Mutations in a nanobody designed against a PucR helix-turn-helix protein

The target was a PucR C-terminal helix-turn-helix domain-containing protein from Pseudomonadota.

Target sequence: MTQDARAAQHFVSETLGSLATASPILQKSLRVFLECGSNATEAAELLHSHRNTLLRRLEKAEELLPRPLRKCRLDVAAALEVLAWTQNEE

Starting nanobody, numbered sequentially along the chain: QVQLVESGGGLVQAGGSLRLSCTASGRTFSRLNVAWFRQAPGKEREFLATVNHSGTLIYYMDSVKGRFTISRDKGKNTVYLQMDSLKPEDTAVYYCTAIDLSYLYTRYWGQGTQVTVSS

Here is the predicted structure of the unmutated complex.
Amino acid sequence: MTQDARAAQHFVSETLGSLATASPILQKSLRVFLECGSNATEAAELLHSHRNTLLRRLEKAEELLPRPLRKCRLDVAAALEVLAWTQNEE
Amino acid sequence: QVQLVESGGGLVQAGGSLRLSCTASGRTFSRLNVAWFRQAPGKEREFLATVNHSGTLIYYMDSVKGRFTISRDKGKNTVYLQMDSLKPEDTAVYYCTAIDLSYLYTRYWGQGTQVTVSS
Repeated sequence: MTQDARAAQHFVSETLGSLATASPILQKSLRVFLECGSNATEAAELLHSHRNTLLRRLEKAEELLPRPLRKCRLDVAAALEVLAWTQNEE
Repeated sequence: QVQLVESGGGLVQAGGSLRLSCTASGRTFSRLNVAWFRQAPGKEREFLATVNHSGTLIYYMDSVKGRFTISRDKGKNTVYLQMDSLKPEDTAVYYCTAIDLSYLYTRYWGQGTQVTVSS
């Protein structure tokens, strides 16, 4: 593992806390929500889910964060993107 | 389907600069998150930087932060990687890659462009 990869893993773990190892659907739900400018209706459409199902998943994802989402939205969005690019998702 | 074409690679002296381009064909450019990777011979492919579809989220790995700049131009369906202060260890094939948000994060890869930095 390169020094960059270790630093990125550390950033992801510090930023996402328990969400970093939670189920992929929780990670994906929050990632897509943030990429839609926090628009739950648009995010639910992209995820092919009901809006209420998405909201429940977002609540669970936010509970796993070490800090309130409102205080670290850009960091959380960046960490979720780094997680997506650096994992072997297929 | 999306096709990605990299260009702008070449040979450059250490300390020099290059600007790579990644042009996307297809009607979904506005929904693409784009990243740059590179792979040197005998090494693992490594993630360098990403810009999201709206251009509002940008992340750089530490080894390139401050030297490389990623940007996008919606009018040309193109993402750029401006590489400054190049070092011999930056020698690699550079790939752009994209994730299409509309198709359950389907990932697309370009064919790569060679960058060679001589001392």

The structures and binding effects described here, however plausible, were computed and not measured.

1. The first round combined L57→Y in CDR2 of the nanobody with R107→Y in CDR3. Predicted binding was far weaker, and the starting design remained the current lead. L57 had rested against helical target residues A77, A78 and E81, while R107 had hydrogen-bonded to the backbone of target A84 and lain against W85. The double mutant could not be docked reliably, and either tyrosine might have been responsible.

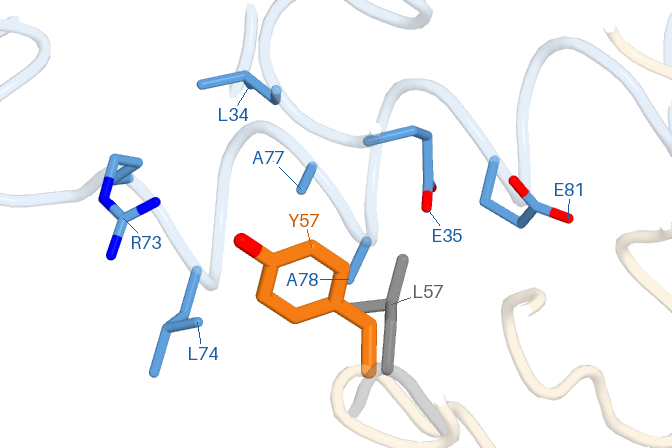
Position 57 in the L57→Y mutation, with the old side chain in gray, the new one in orange, and target residues including A77, A78 and E81 in blue. Only one of the repeated predictions is pictured each time, with dashes for its possible hydrogen bonds; the discussion ignores those that don't recur across predictions.

2. L57→D, tested alone, gave a much poorer predicted binder with no dependable pose, and was discarded. Aspartate offers little nonpolar surface to the target's A77 and A78, and it would have brought a negative charge close to target E81. Both effects plausibly counted against it.

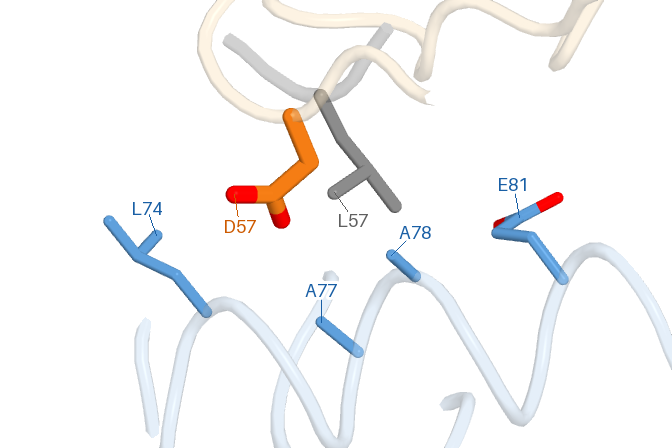
L57→D beside target L74, A77, A78 and E81.

3. With L57→Y as the only mutation, predicted binding was again far weaker and the binding mode uncertain. This tyrosine was therefore enough to reproduce the loss in round 1. Since a large aromatic and a small acid both failed here, the patch around target A77 and A78 appeared to suit a medium-sized aliphatic side chain. Leucine was retained.

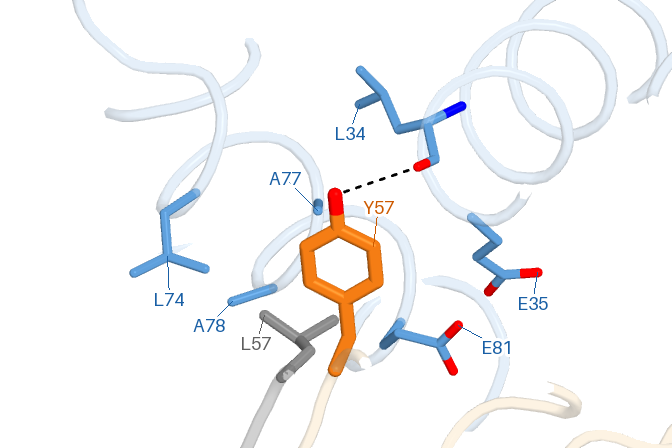
L57→Y with nearby target residues, among them L74, A77, A78 and E81.

4. T50→W and Y59→G, both in CDR2, together made a far poorer predicted binder and were dropped. T50 had both touched and hydrogen-bonded to target W85, and Y59 had covered the hydrophobic target residues F11 and V82. No reliable complex emerged. Tryptophan may have crowded W85, and glycine removed an aromatic contact, but the two effects could not be separated.

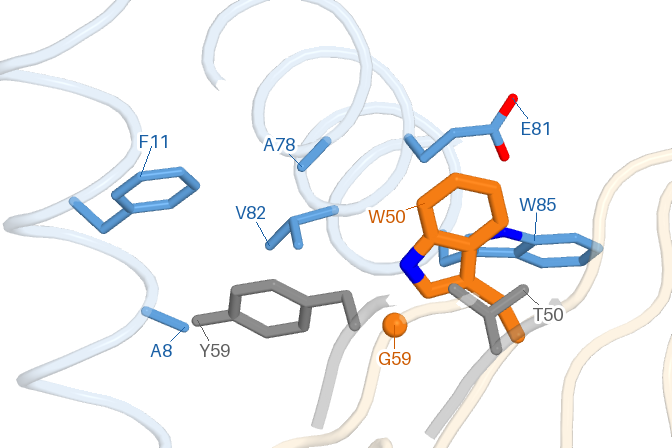
T50→W and Y59→G near target F11, V82 and W85.

5. The CDR1 pair N33→Y and V34→A weakened predicted binding greatly and was not kept. The amide of N33 had hydrogen-bonded to target E35 and E81, whereas V34 had only grazed W85. The mutant had no trustworthy pose. Replacing a compact donor between acidic side chains with a bulky ring was a likely cause, although the alanine could also have disturbed the nanobody's own packing.

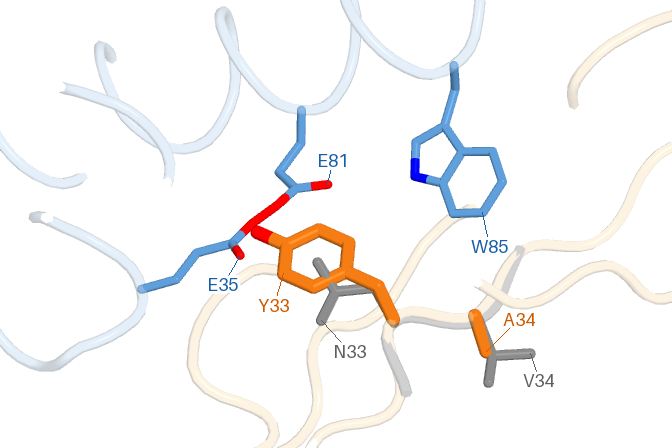
N33→Y and V34→A, overlaid on the earlier design's pose, with target E35, E81 and W85.

6. L101→A and Y105→G in CDR3 left predicted binding essentially unchanged, so the current lead stayed. L101 had been only marginally in contact with target E35 and L46, and the alanine was similarly peripheral. Y105 had lain across target K28, R31 and V32 and hydrogen-bonded to E35, while the glycine made no consistent contact. The tyrosine's extensive interactions evidently contributed less than their appearance suggested.

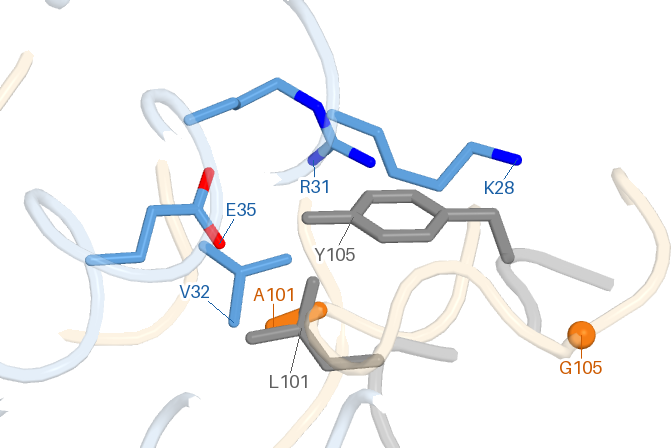
Y105→G and L101→A alongside target K28, R31, V32 and E35.

7. A35→M in CDR1 produced a much poorer predicted binder on its own and was rejected. The alanine's methyl group had sat directly against target W85, which was also enclosed by nanobody F37, F47, T50, T97, I99 and R107. The methionine variant could not be placed with confidence, probably because its longer side chain occupied space needed by the indole ring.

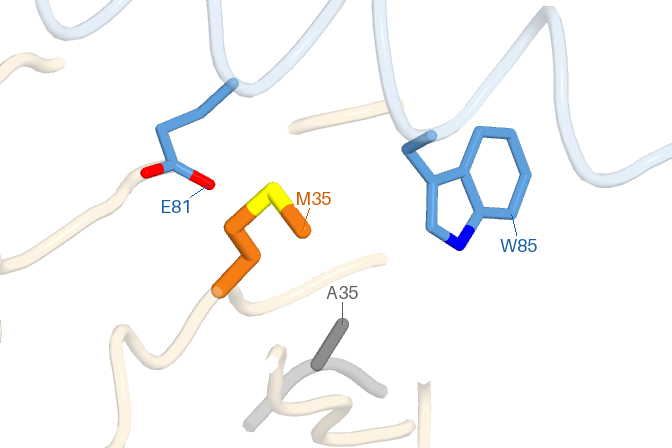
A35→M next to target E81 and W85.

8. Predicted binding was weaker with N33→P in CDR1 and T56→S in CDR2, and neither was adopted. Proline lost the asparagine's hydrogen bonds to target E35 and E81 and only brushed R31, E81 and W85. Position 56 made no sustained contact with either side chain. Nanobody H53 engaged target E35 more closely, while Y105 left V32. The contacts pointed to the proline, but it was not tested alone.

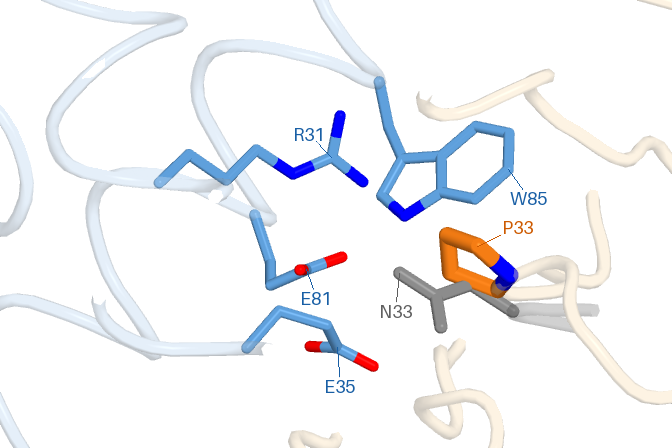
N33→P among target R31, E35, E81 and W85.

9. A35→Y in CDR1 was paired with L101→Y in CDR3, and predicted binding was far weaker. The current lead was unchanged. Without a credible pose, the new contacts were unknown. L101 had merely skirted target E35 and L46, so a ring replacing the small alanine against target W85 seemed the likelier obstacle, in line with round 7.

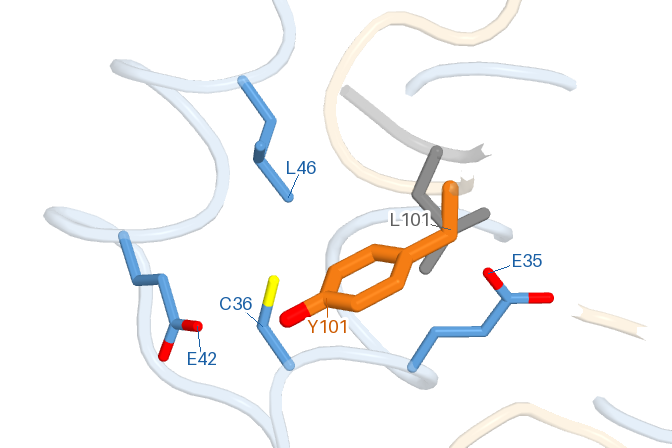
L101→Y, superimposed on the earlier design's pose, near target E35, C36, E42 and L46.

10. The CDR3 mutations A98→Y and L101→G gave a far poorer predicted binder, which lacked a well-defined pose and was set aside. A98 had made only slight contact with target W85, as had L101 with E35 and L46, so lost contacts did not explain the result. A bulky residue at the loop's base or a flexible glycine within it may have altered its shape.

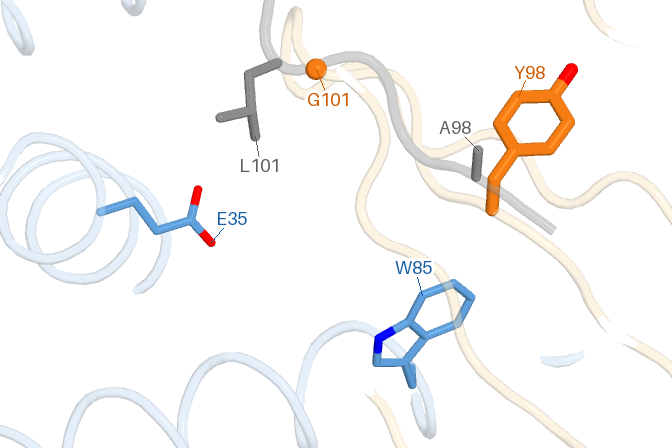
L101→G and A98→Y with target E35 and W85.

11. I99→R in CDR3 made predicted binding far stronger, and this variant became the current lead. Like the isoleucine, the arginine lay against target W85, although it also came close to the like-charged R31. Nanobody L101 settled onto target L46, while Y105 lost its contact with R31 and R107 its hydrogen bond to the A84 backbone. These shifts did not clearly account for so large a gain. Arginine can lay its long chain along an indole while presenting a positive tip, which may have suited a site with target E81 and E89 in the vicinity.

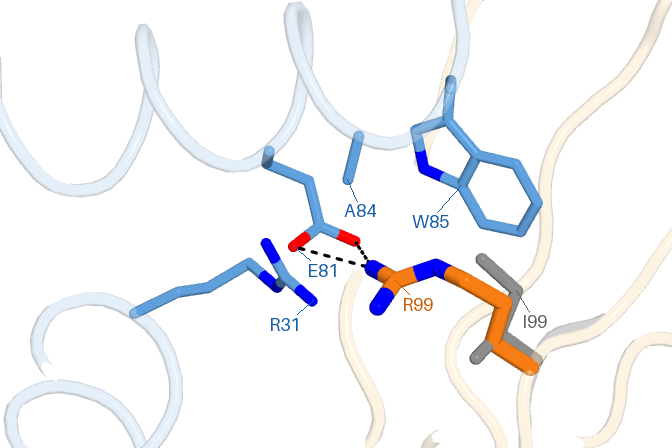
I99→R amid target R31, E81, A84 and W85.

12. Adding H53→R in CDR2 and Y105→G in CDR3 yielded a better predicted binder, and both were carried forward with R99 as the current lead. H53 had by then only grazed target E35. The arginine lay against E35 and formed salt bridges with it and with E42. Position 105 scarcely reached target K28 before or after. Elsewhere, nanobody N52 gained a hydrogen bond to E35, the Y103 backbone gained one to K28, and L57 drew away from E81. Charge pairing was the most plausible source of the improvement, though the glycine might have helped CDR3 rearrange.

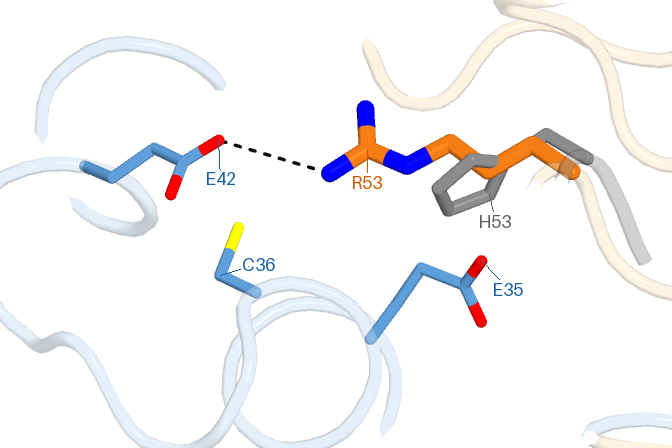
H53→R facing target E35, C36 and E42.

13. R53→W in CDR2, together with L104→G in CDR3, weakened predicted binding, and the pair was discarded. Tryptophan made only glancing contact with target E35, and the salt bridges to E35 and E42 disappeared. Position 104 remained at the margin near target K28. Nanobody Y103 lost its backbone hydrogen bond to K28, while N33 regained E35 and L57 regained E81. The result was consistent with a preference for positive charge at 53, without isolating it.

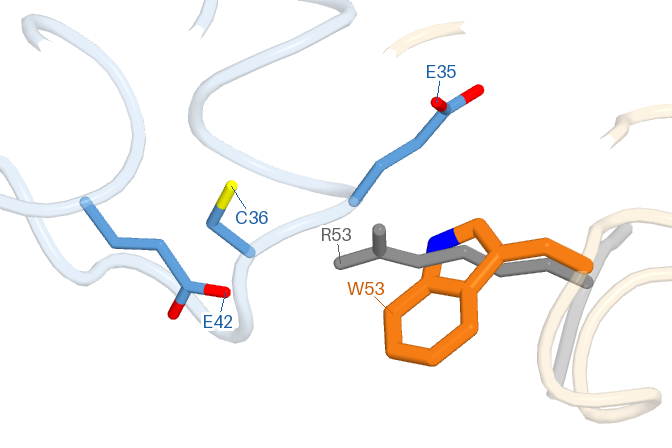
R53→W beside target E35, C36 and E42.

14. The single CDR2 mutation T56→P gave a poorer predicted binder and was not retained. Neither residue made lasting contact with the target, and the only notable change was a new salt bridge between nanobody R99 and target E81. The contacts thus did not explain the decline. Proline may have strained the backbone between R53 and L57 of the nanobody.

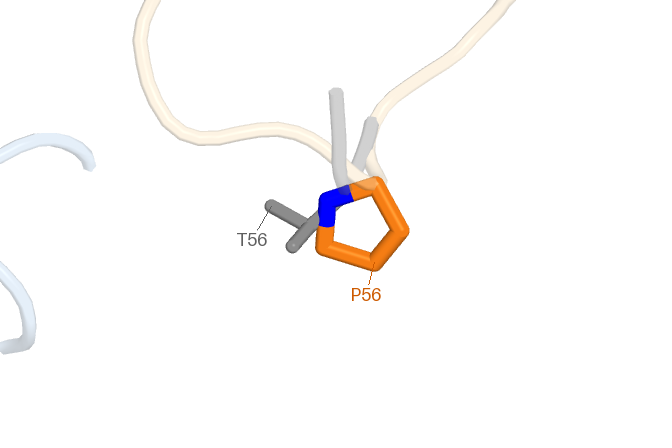
T56→P, with no target residue near enough to be shown.

15. Predicted binding was much weaker with A35→F in CDR1 and L101→S in CDR3, leaving the current lead in place. No convincing complex was obtained. Phenylalanine probably intruded on the space where the alanine met target W85. In this background, however, L101 rested on target E35 and L46, so a small polar serine could also have cost useful contact.

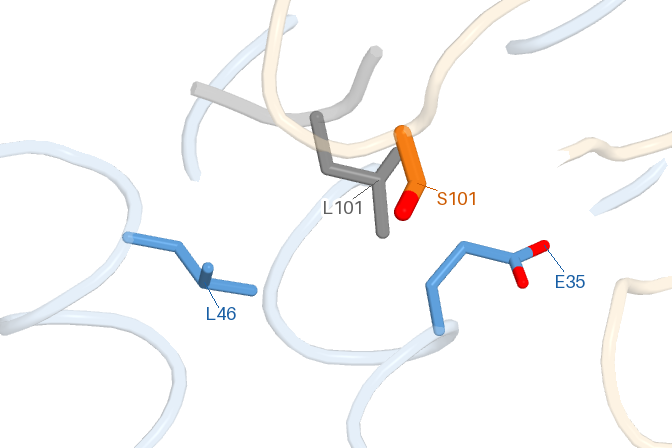
L101→S near target E35 and L46.

16. V34→F in CDR1 had no appreciable effect on predicted binding and was not carried forward. Valine and phenylalanine each made only slight contact with target W85. The contrast with neighboring position 35 suggested that this side chain pointed away from the interface, as expected from the alternating orientation of residues along a β-strand.

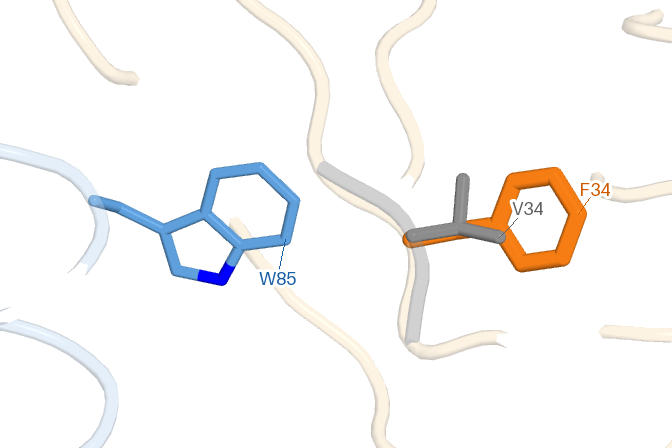
V34→F and target W85.

17. A35→I in CDR1 with S102→A in CDR3 was a far poorer predicted binder and was abandoned. S102 had been at the fringe of the interface, near target K28 and L46. The pose was too uncertain to assign new contacts, but the branched isoleucine fitted the earlier pattern, in which larger residues seemed unable to replace the alanine against target W85.

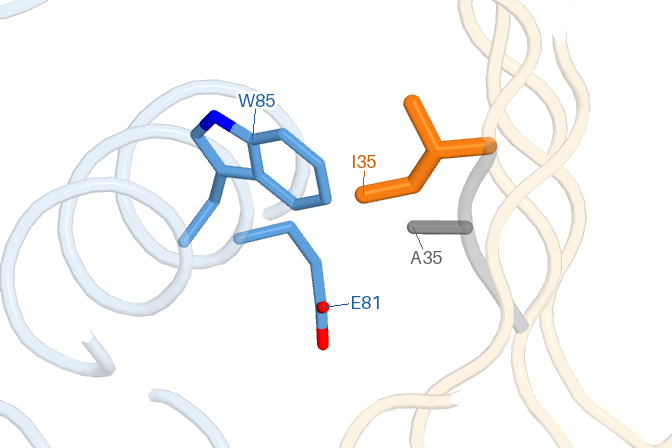
A35→I adjacent to target E81 and W85.

18. N52→L in CDR2 and R99→E in CDR3 made predicted binding far weaker, and the current lead was kept. Leucine touched target E35 and E81 but could not supply the asparagine's hydrogen bond to E35. In the current lead, R99 had hydrogen-bonded to the target's A84 backbone and formed a salt bridge with E89 in its C-terminal tail. Glutamate gave up both, stayed against W85 and paired with R31 instead. Nanobody R107 took over the A84 bond, N33 switched from E81 to E35, and Y103 lost its bond to K28. Either mutation could have dominated, but turning the repulsion with R31 into an attraction did not rescue the pair.

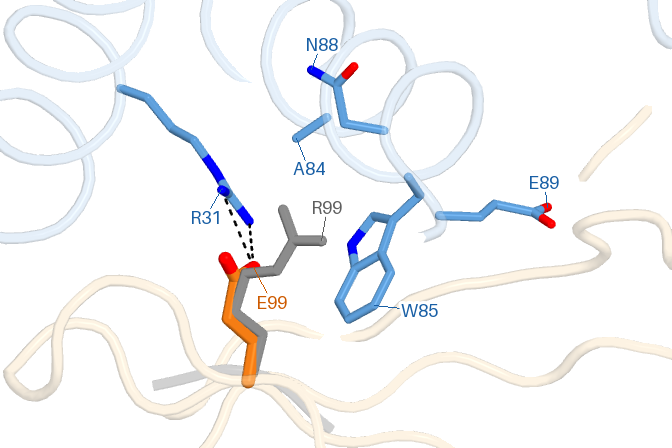
R99→E with target R31, A84, W85, N88 and E89.

19. V34→T and A35→P, adjacent in CDR1, gave a much poorer predicted binder with no reliable pose, and were rejected. V34 had hardly reached target W85, whereas A35 had sat against it. Proline is bulkier than alanine and lacks the backbone NH used in strand pairing, so it may have distorted the site that held W85. A contribution from the threonine could not be excluded.

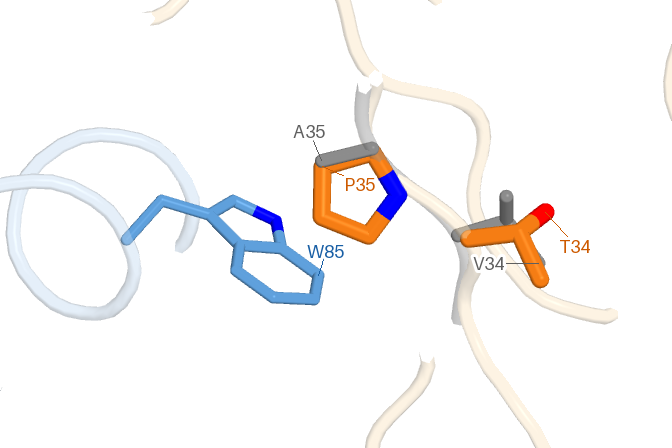
A35→P and V34→T, laid over the earlier design's pose, with target W85.

The best design overall came from round 12 and carried I99→R, H53→R and Y105→G. Its predicted binding was far stronger than that of the starting nanobody, and its interface was modelled with confidence.

Final sequence: QVQLVESGGGLVQAGGSLRLSCTASGRTFSRLNVAWFRQAPGKEREFLATVNRSGTLIYYMDSVKGRFTISRDKGKNTVYLQMDSLKPEDTAVYYCTARDLSYLGTRYWGQGTQVTVSS

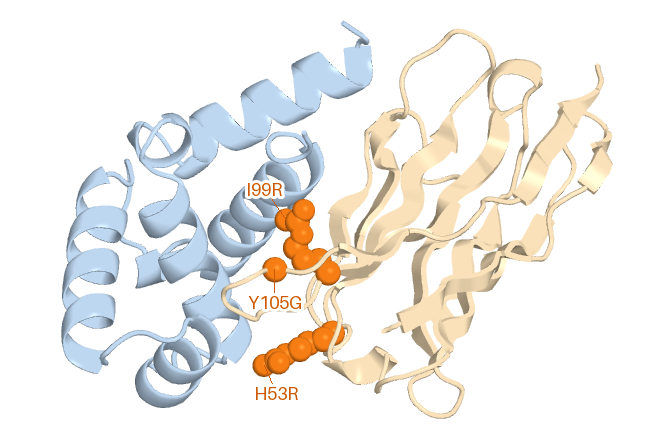
The whole final complex, with the target in pale blue, the nanobody in pale orange and side chains differing from the start as orange spheres.

The predictions favored a binder that enclosed the target's helical W85 without crowding it. Nanobody A35, F37, F47, T50, T97, R99 and R107 formed this enclosure. Alanine was preferred at 35, where methionine alone was very damaging and every other replacement, each tested in a pair, also fared badly. Arginine at 99 gave the largest predicted gain, and in the final model it touched W85 and reached the target's A84 backbone and E89.

Around the target's acidic E35, E42 and E81, the predictions favored hydrogen-bond donors and positive charge, supplied by nanobody N33, N52 and R53, although these were only changed in pairs. Nonpolar target surfaces were met by nanobody L57 on L74, A77 and A78, by Y59 on F11 and V82, and by L101 and Y103 around L46 to H48. Framework residues 61 to 63 contacted target D4 but were never varied. Nanobody position 105 tolerated glycine, and position 34 tolerated phenylalanine. The predictions argued for avoiding added bulk at 35, aspartate or tyrosine at 57, proline at 56 and, less certainly, negative charge at 99.